Antibody variants against a DinB-like domain-containing protein

The target is a DinB-like domain-containing protein: MELLIKELKKLLIGGGAHVGLKDAAADIPFAMLGERPHGLPYSIWQLVEHIRIAQWDMLEFSKDGNHKSPKWPDEYWPEENAPADKNSWDKTLKQIDDDLNEFIELIQKRDLYEPIPHGSGQNILREAFQIADHAAYHIAEIVVIRRLLGIWK

The starting antibody Fv, numbered sequentially along each chain, is: VH: QVQLQQSGPRLVRPSQTLSLTCAISGDSISSSFVLWSWIRQSPSRGLEWLGRTNARSPGSNEYAVSVKSRITVNPDTSRNQFTLQLNSVTPEDTALYYCARVHVKPDAVYLDYWGQGTLVTVSS VL: QSALTQPASVSGSPGQSITISCTGTSSDIGGNDYVTWYQQHPDKAPKVLLYYVSKRASGVSSRFSGSKSGNTASLTISGLQAEDQADYHCSSALPYGRFVFGGGTKLTVL

Backbone model:
Amino acid sequence: MELLIKELKKLLIGGGAHVGLKDAAADIPFAMLGERPHGLPYSIWQLVEHIRIAQWDMLEFSKDGNHKSPKWPDEYWPEENAPADKNSWDKTLKQIDDDLNEFIELIQKRDLYEPIPHGSGQNILREAFQIADHAAYHIAEIVVIRRLLGIWK
Amino acid sequence: QVQLQQSGPRLVRPSQTLSLTCAISGDSISSSFVLWSWIRQSPSRGLEWLGRTNARSPGSNEYAVSVKSRITVNPDTSRNQFTLQLNSVTPEDTALYYCARVHVKPDAVYLDYWGQGTLVTVSS
Amino acid sequence: QSALTQPASVSGSPGQSITISCTGTSSDIGGNDYVTWYQQHPDKAPKVLLYYVSKRASGVSSRFSGSKSGNTASLTISGLQAEDQADYHCSSALPYGRFVFGGGTKLTVL
């Protein structure tokens, strides 16, 4: 059990064999957050905010039987290609980090195998895997977009 | 040393298209962490940003709302230059036109190199 | 996007300090720190003085300083000199690499 939680924390934080979100979203010029290169359907902002919304939704579902999930798929995406201002961008990054830390604390306190009482058979272990898998998928897109735009390291 | 050299006609008749060229030396139009922009200046409106291109992603240009229906900015990587086209001009488009490089870093977004300007008069 | 508001003119005597204001909205000046000040002498292109509210461009005298409070940015020139007589423009960078400029301020050194 303790080894499983240790490995889940590593997976959720990322940065092992490939960059995690913290590095993928670091040092991006604000002016470029809304650009969608080469006809691709998403900007960096859309992908990062999408990661936030999905992670937040899975955290709150795991905590609270009264939680109402956003309407799939449209409410899991921001409407605008770019954040309204630098403050909105910084807040999104901070909220991703804060919610991830809260989820990591939750997996240390809960029985990972017990079904979530208000779910349809989901347990905390499944939510942890989905958070990590979903983030890794979109982090790869962020890195590709940054390379295409000429703003990767 | 980066230099932006402008060229194009100084007199344009109403309803015609204003076309200007900005040639880049000392830098590549495809450089990382830069954008390429057009600005104009008139006594009545001061400096007015018109639009910009990213030569690495030309399909995602941005234009000022006031001219969006009439403007095109095109990079030309083979000639290391970019152009402005402003359609359907009126005397209100009379201005001093500048091209500029946009320096784009996490703590720095500004126009660091400017062309010398082209005064374009729109009159019959 | 609306232009930023600057006073049309400011004057001062050599050695004085003067301040030029630049007022916008929560969508521009108030929304980020990409505030830039340009100096423009007659018949010359604008030249950057300050960026990111208060950082001086290379070679710019420490007599030039910048600050921001709420939706208003300020350029202060201390120890005013004759060569400081010029037009001064503020700008805010916006999402998508867009820009908005102030109307400009003519500084006269008397």
């Amino acid at each position: 059990m303790e080894l499983l939680i240790k490995e889940l924390k590593k997976l959720l934080i990322g940065g092992g064999a490939h960059v995690g979100l913290k590095d993928a979203a670091a040092d991006i010029p604000f002016a470029m957050l809304g650009e969608r290169p080469h006809g691709l359907p998403y900007s960096i902002w859309q992908l990062v905010e999408h990661i936030r919304i999905a992670q937040w939704d899975m955290l709150e579902f795991s905590k609270d039987g009264n939680h109402k999930s956003p309407k799939w798929p449209d409410e899991y995406w921001p409407e605008e290609n770019a954040p309204a201002d630098k403050n909105s961008w910084d807040k999104t990054l901070k909220q991703i980090d804060d919610d991830l830390n809260e989820f990591i604390e939750l997996i240390q306190k809960r029985d990972l195998y017990e079904p979530i009482p208000h779910g349809s058979g989901q347990n905390i272990l499944r939510e942890a895997f989905q958070i990590a898998d979903h983030a890794a998928y979109h982090i790869a897109e962020i890195v590709v977009i940054r390379r295409l735009l000429g703003i990767w390291k | 040393q980066v230099q932006l050299q402008q060229s194009g006609p100084r007199l344009v008749r109403p309803s015609q298209t204003l076309s200007l060229t900005c040639a880049i030396s000392g830098d590549s139009i495809s450089s990382s962490f830069v954008l390429w922009s057009w600005i104009r200046q008139s006594p009545s409106r001061g400096l007015e940003w018109l639009g910009r291109t990213n030569a690495r992603s030309p399909g995602s240009n941005e234009y000022a709302v006031s001219v969006k229906s009439r403007i095109t900015v095109n990079p030309d990587t083979s000639r290391n230059q970019f152009t402005l086209q402003l359609n359907s001009v009126t005397p209100e488009d009379t201005a001093l036109y500048y091209c500029a490089r946009v320096h784009v870093k996490p703590d720095a977004v500004y126009l660091d190199y400017w062309g010398q300007g082209t005064l374009v008069t729109v009159s019959s | 996007q609306s232009a930023l508001t600057q006073p049309a003119s400011v004057s001062g005597s050599p050695g004085q300090s003067i301040t030029i204001s630049c007022t916008g909205t929560s969508s521009d000046i108030g929304g980020n720190d990409y505030v830039t000040w340009y100096q423009q002498h007659p018949d010359k292109a604008p030249k950057v003085l300050l960026y990111y509210v208060s950082k001086r461009a290379s070679g710019v005298s420490s007599r030039f300083s910048g600050s921001k409070s709420g939706n208003t940015a300020s350029l202060t020139i201390s120890g005013l000199q004759a060569e400081d007589q010029a037009d001064y423009h503020c700008s805010s960078a916006l999402p998508y690499g867009r820009f908005v400029f102030g109307g400009g301020t003519k500084l006269t050194v008397l």

All structures and effects on binding described here come from a computer model, not from measurement.

What does light-chain Y34K do to the starting design?

Prediction: Predicted binding is much weaker, and the starting sequence remains the working design. Tyr34, in CDR-L1, rests against target Phe30, whereas the lysine variant cannot be placed reliably on the target. A flexible, charged side chain is probably a poor substitute for a ring beside this aromatic residue.

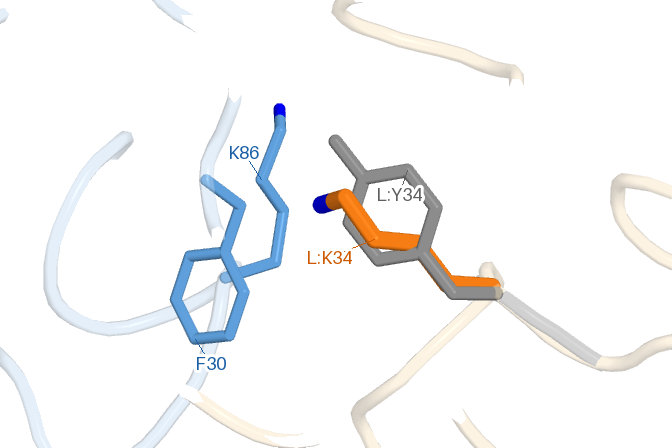
Light-chain Y34K overlaid on the earlier pose near target Phe30 and Lys86, with the old side chain gray, the new one orange and target residues blue. Dashes in these pictures mark polar contacts in a single prediction; the text counts only contacts that most of the models share.

How does light-chain N32D, in the same loop, fare?

Prediction: It weakens predicted binding and is dropped. Asparagine and aspartate both only graze target Phe30 and Lys86. Some packing appears elsewhere, but two backbone hydrogen bonds disappear, from light-chain Gly31 to target Lys86 and from heavy-chain Phe33 to target Gly150. These losses may outweigh any attraction between the new acid and the lysine.

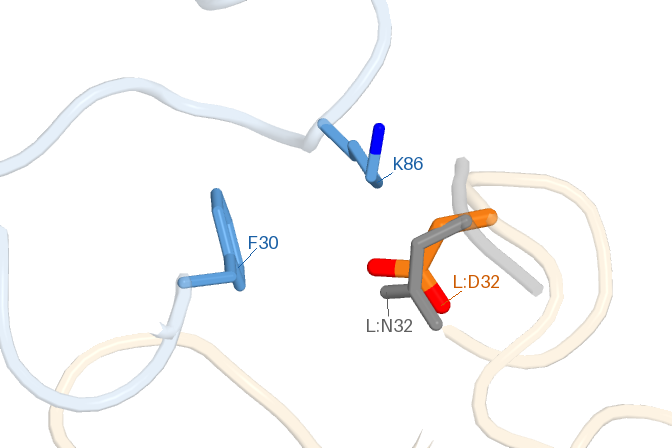
Light-chain N32D beside target Phe30 and Lys86.

What follows from heavy-chain N54M, in CDR-H2?

Prediction: Binding is predicted to be much stronger, and the mutation joins the working design. Asn54 hardly reaches target Met32, Glu35 and Leu149, while methionine packs against Met32 and Glu35. Among several shifts nearby, heavy-chain Ser57 gains a hydrogen bond to target Glu35, and heavy-chain Arg56 loses one to target His38. The longer, nonpolar side chain probably fills space that asparagine leaves open.

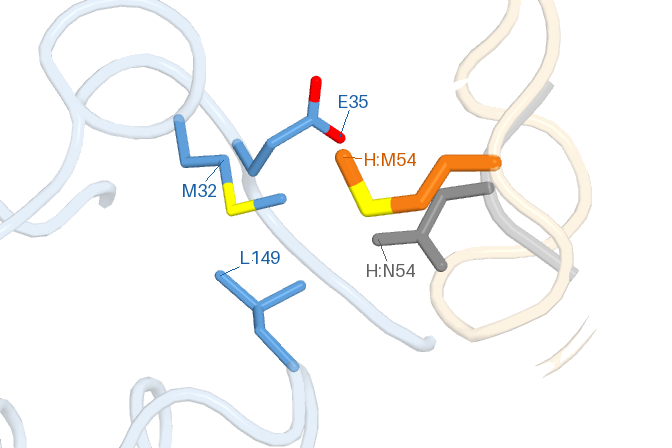
Heavy-chain N54M with target Met32, Glu35 and Leu149.

Does adding a hydroxyl through heavy-chain F33Y matter?

Prediction: Predicted binding is stronger, so Tyr33 is carried forward alongside Met54. Either ring at this CDR-H1 position lies against target Pro29 and Ile151, and these unchanged contacts do not explain the gain.

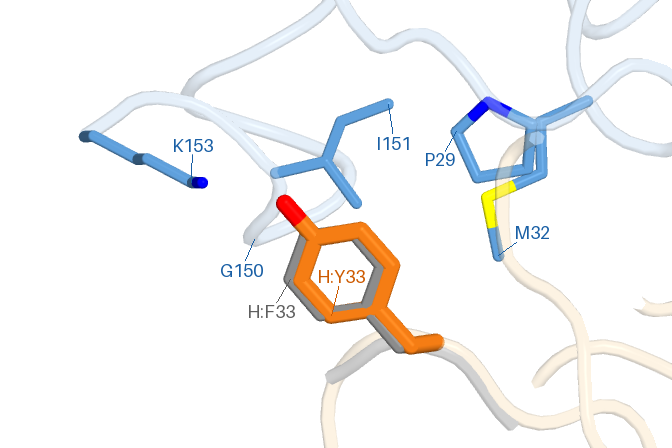
Heavy-chain F33Y among target Pro29, Met32, Gly150 and Ile151.

What about heavy-chain Y33T at the same position?

Prediction: This variant has weaker predicted binding, and tyrosine stays. Threonine gives up the packing against target Pro29 and Ile151 and only brushes Met32 and Ile151. The short side chain seems unable to span the nonpolar patch that a ring covers.

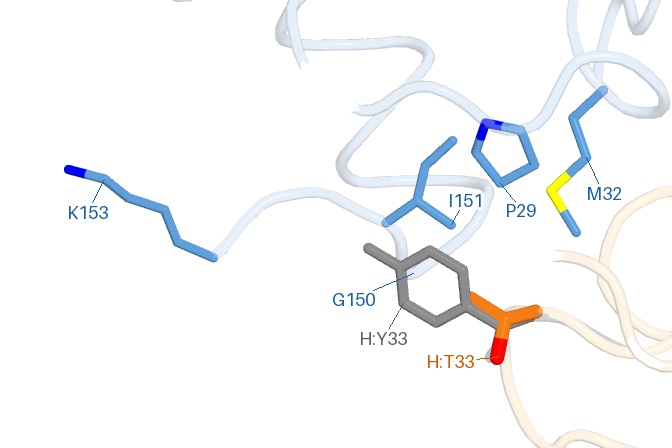
Heavy-chain Y33T among target Pro29, Met32, Gly150 and Ile151.

How does heavy-chain M54L compare with the working design?

Prediction: Predicted binding is about the same, and methionine is retained. Leucine keeps the packing against target Glu35 but not against target Met32. Another sizeable nonpolar side chain can apparently serve without reproducing every contact.

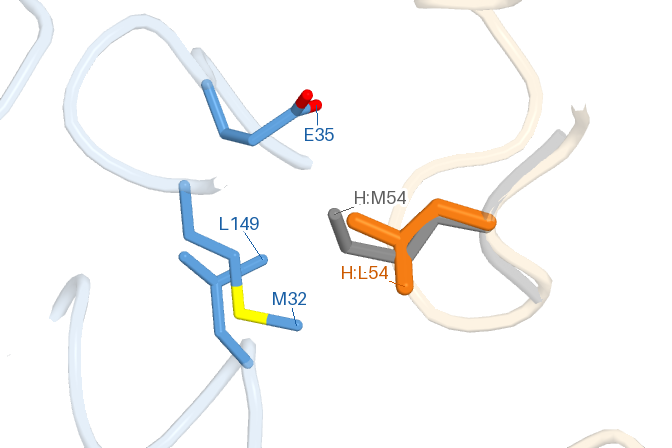
Heavy-chain M54L with target Met32, Glu35 and Leu149.

What happens when heavy-chain K105G removes a CDR-H3 side chain?

Prediction: Little changes in predicted binding, and the mutation is not kept. Lysine only skims target Pro29, and glycine is similarly marginal to Pro29 and Phe30. Two contacts elsewhere lapse without evident cost. The lysine probably contributes little to the interface.

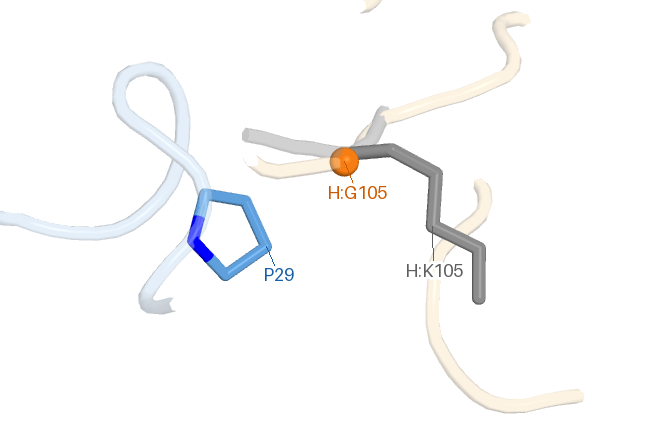
Heavy-chain K105G near target Pro29.

What is the effect of heavy-chain M54R?

Prediction: Modelled binding is weaker, so Met54 remains. Arginine still lies against target Met32 and adds a hydrogen bond to the backbone of target Leu149, but it no longer packs against Glu35. Heavy-chain Ser32 and Arg56 also lose their packing in the target's Leu149 and Gly150 region. A positive charge here may unsettle those neighbours.

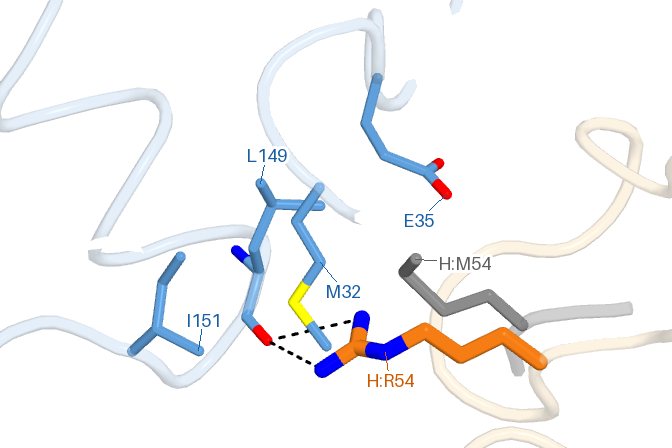
Heavy-chain M54R with target Met32, Glu35, Leu149 and Ile151.

Does light-chain L94I, in CDR-L3, make a difference?

Prediction: It leaves predicted binding essentially level, and leucine stays. Both isomers sit at the fringe of target Phe30, which may be why branching matters little. Light-chain Asn32, which packs against target Lys86 in the working design, instead packs against target Asp85 and hydrogen-bonds to the Lys86 backbone.

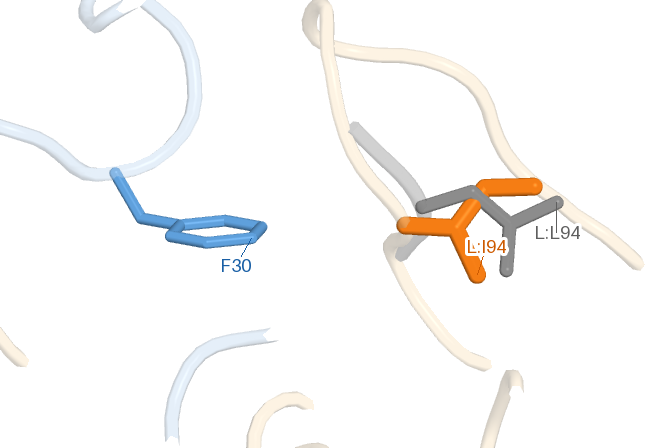
Light-chain L94I near target Phe30.

What comes of heavy-chain L35V, in CDR-H1?

Prediction: Predicted binding weakens, and the mutation is set aside. In the working design, Leu35 lightly touches target Ala31 and Met32, and valine keeps only a glancing contact with Met32. Such slight contacts hardly explain the loss, so leucine may also support the surrounding loops.

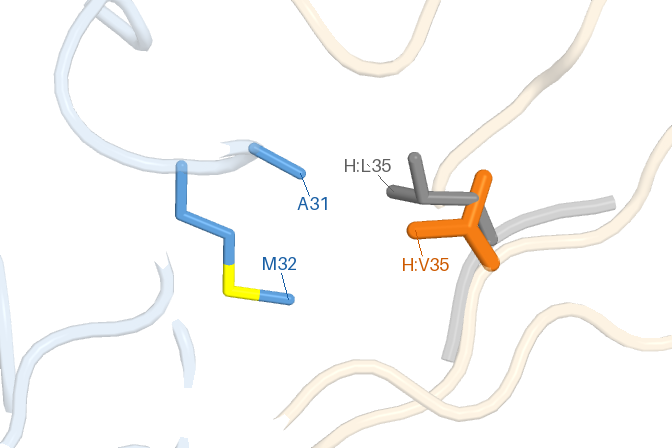
Heavy-chain L35V beside target Ala31 and Met32.

How does the design respond to light-chain Y96W, in CDR-L3?

Prediction: Much weaker binding is predicted, and tyrosine is kept. Tyr96 fits against target Gly34, Asn81 and Ala82 and hydrogen-bonds to the backbone of the last two. The tryptophan variant yields no dependable bound structure. Its wider ring system may not fit so close to the target backbone.

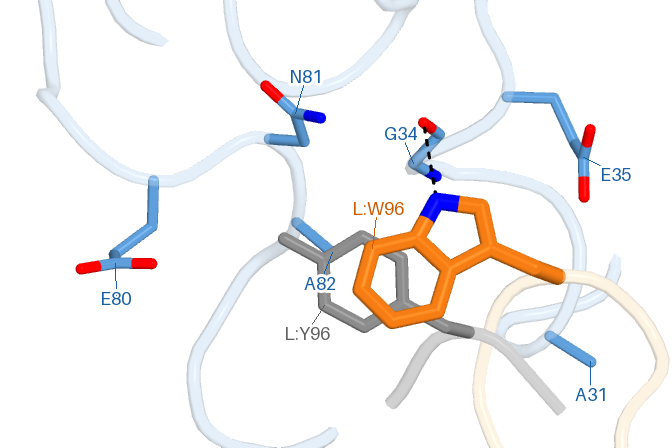
Light-chain Y96W among target Gly34, Glu35, Asn81 and Ala82.

What does light-chain N32F do?

Prediction: It makes predicted binding far weaker and is not adopted. Asn32 sits against target Lys86, but with phenylalanine the model finds no convincing arrangement of the complex. Together with the aspartate result, this suggests that the position suits a small, neutral, polar residue.

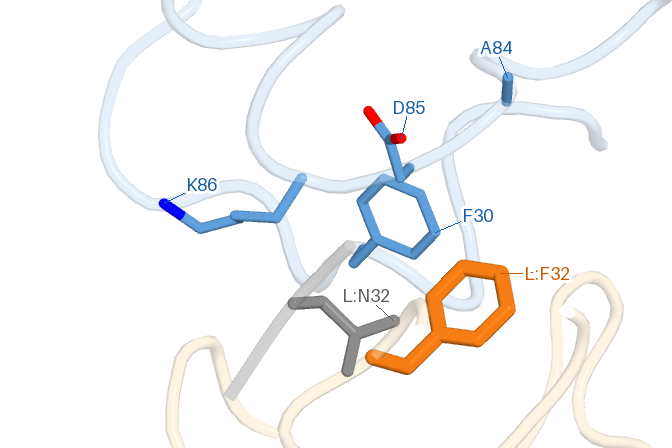
Light-chain N32F near target Phe30, Ala84, Asp85 and Lys86.

Where does heavy-chain L35A leave the design?

Prediction: Predicted binding is much weaker, so leucine stays again. Leu35 makes only light contact with target Ala31 and Met32, yet the alanine variant has no reliable placement. The penalty grows as the side chain shrinks from valine to alanine, consistent with a structural role for leucine's bulk.

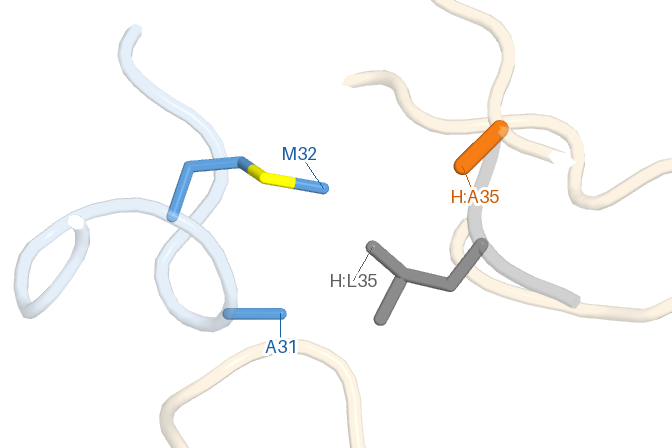
Heavy-chain L35A beside target Ala31 and Met32.

What happens with heavy-chain V109E, in CDR-H3?

Prediction: Predicted binding is stronger, and Glu109 enters the working design. Valine scarcely reaches target Ala31, whereas glutamate packs against target Phe30 and Ala31 and hydrogen-bonds to the backbone of both. These residues begin a helix, where free backbone NH groups typically welcome a carboxylate. That likely outweighs the lost packing between heavy-chain Val104 and target Met32.

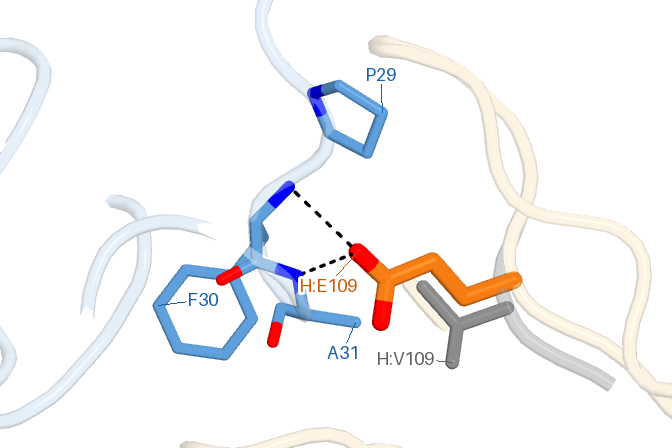
Heavy-chain V109E with target Pro29, Phe30 and Ala31.

How does light-chain Y96Q fare?

Prediction: Binding is predicted to be about unchanged, and Tyr96 remains. Glutamine packs against target Gly34 and Ala82, replacing tyrosine's hydrogen bonds to the Asn81 and Ala82 backbone with one to the Gly34 backbone. A ring therefore seems optional if the side chain fits and can bond to the target backbone.

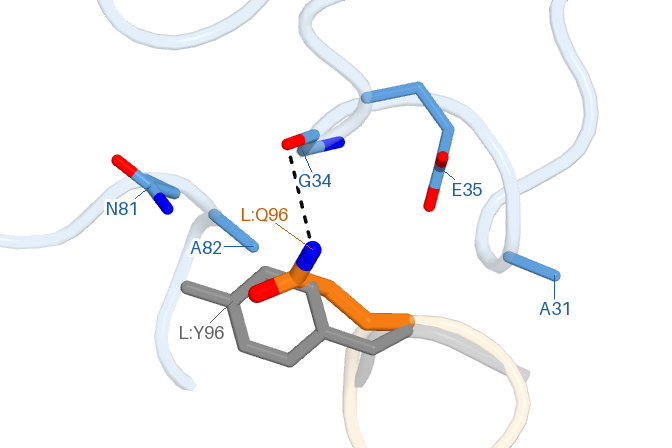
Light-chain Y96Q among target Gly34, Glu35, Asn81 and Ala82.

What does heavy-chain M54Y bring?

Prediction: Predicted binding is comparable, and methionine is kept. Tyrosine holds the contact with target Met32, trades packing against Glu35 for Leu149, and hydrogen-bonds to the Leu149 backbone. Arginine makes such a bond too yet fares worse, so uncharged bulk is the likelier requirement.

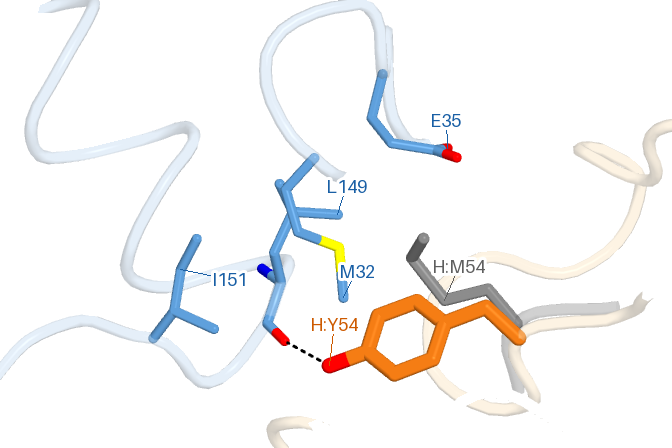
Heavy-chain M54Y with target Met32, Glu35, Leu149 and Ile151.

The best design overall carries heavy-chain F33Y+N54M+V109E and an unchanged light chain. Its interface is modelled with confidence, and its predicted binding is much stronger than that of the start.

Its sequence is: VH: QVQLQQSGPRLVRPSQTLSLTCAISGDSISSSYVLWSWIRQSPSRGLEWLGRTMARSPGSNEYAVSVKSRITVNPDTSRNQFTLQLNSVTPEDTALYYCARVHVKPDAEYLDYWGQGTLVTVSS VL: QSALTQPASVSGSPGQSITISCTGTSSDIGGNDYVTWYQQHPDKAPKVLLYYVSKRASGVSSRFSGSKSGNTASLTISGLQAEDQADYHCSSALPYGRFVFGGGTKLTVL

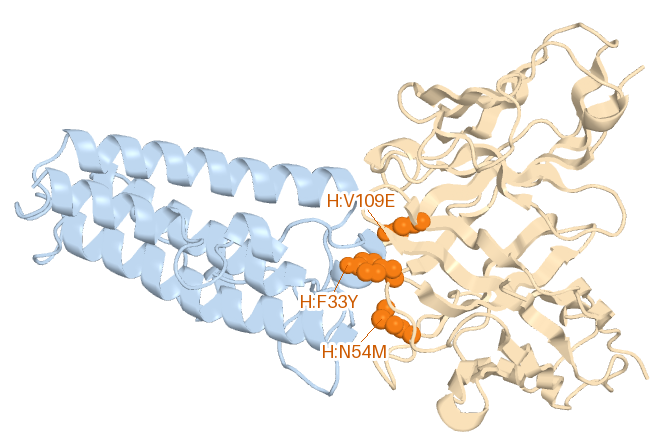
The final complex, with the target pale blue, the antibody pale orange and the side chains of heavy-chain F33Y+N54M+V109E as orange spheres.

Against this target, the predictions favor a binder that covers the stretch from Pro29 to Glu35 and reaches the segments around Gly150 and Lys86. On the heavy chain, they favor an aromatic residue at 33, preferably tyrosine, against target Pro29 and Ile151, and a bulky uncharged residue at 54 (methionine, leucine or tyrosine) near target Met32. They also favor glutamate at 109 for the backbone of target Phe30 and Ala31, and leucine at 35. Heavy-chain Arg52, Ser57 and Ser60 supply polar partners for target Glu35, though no variant tests them.

On the light chain, the predictions favor tyrosine at 34 against target Phe30, asparagine at 32 beside target Lys86, and tyrosine or glutamine at 96 to bond with the target backbone. They argue against shrinking heavy-chain 33 or 35, placing a positive charge at heavy-chain 54 or light-chain 34, putting aspartate or phenylalanine at light-chain 32, and enlarging light-chain 96 to tryptophan.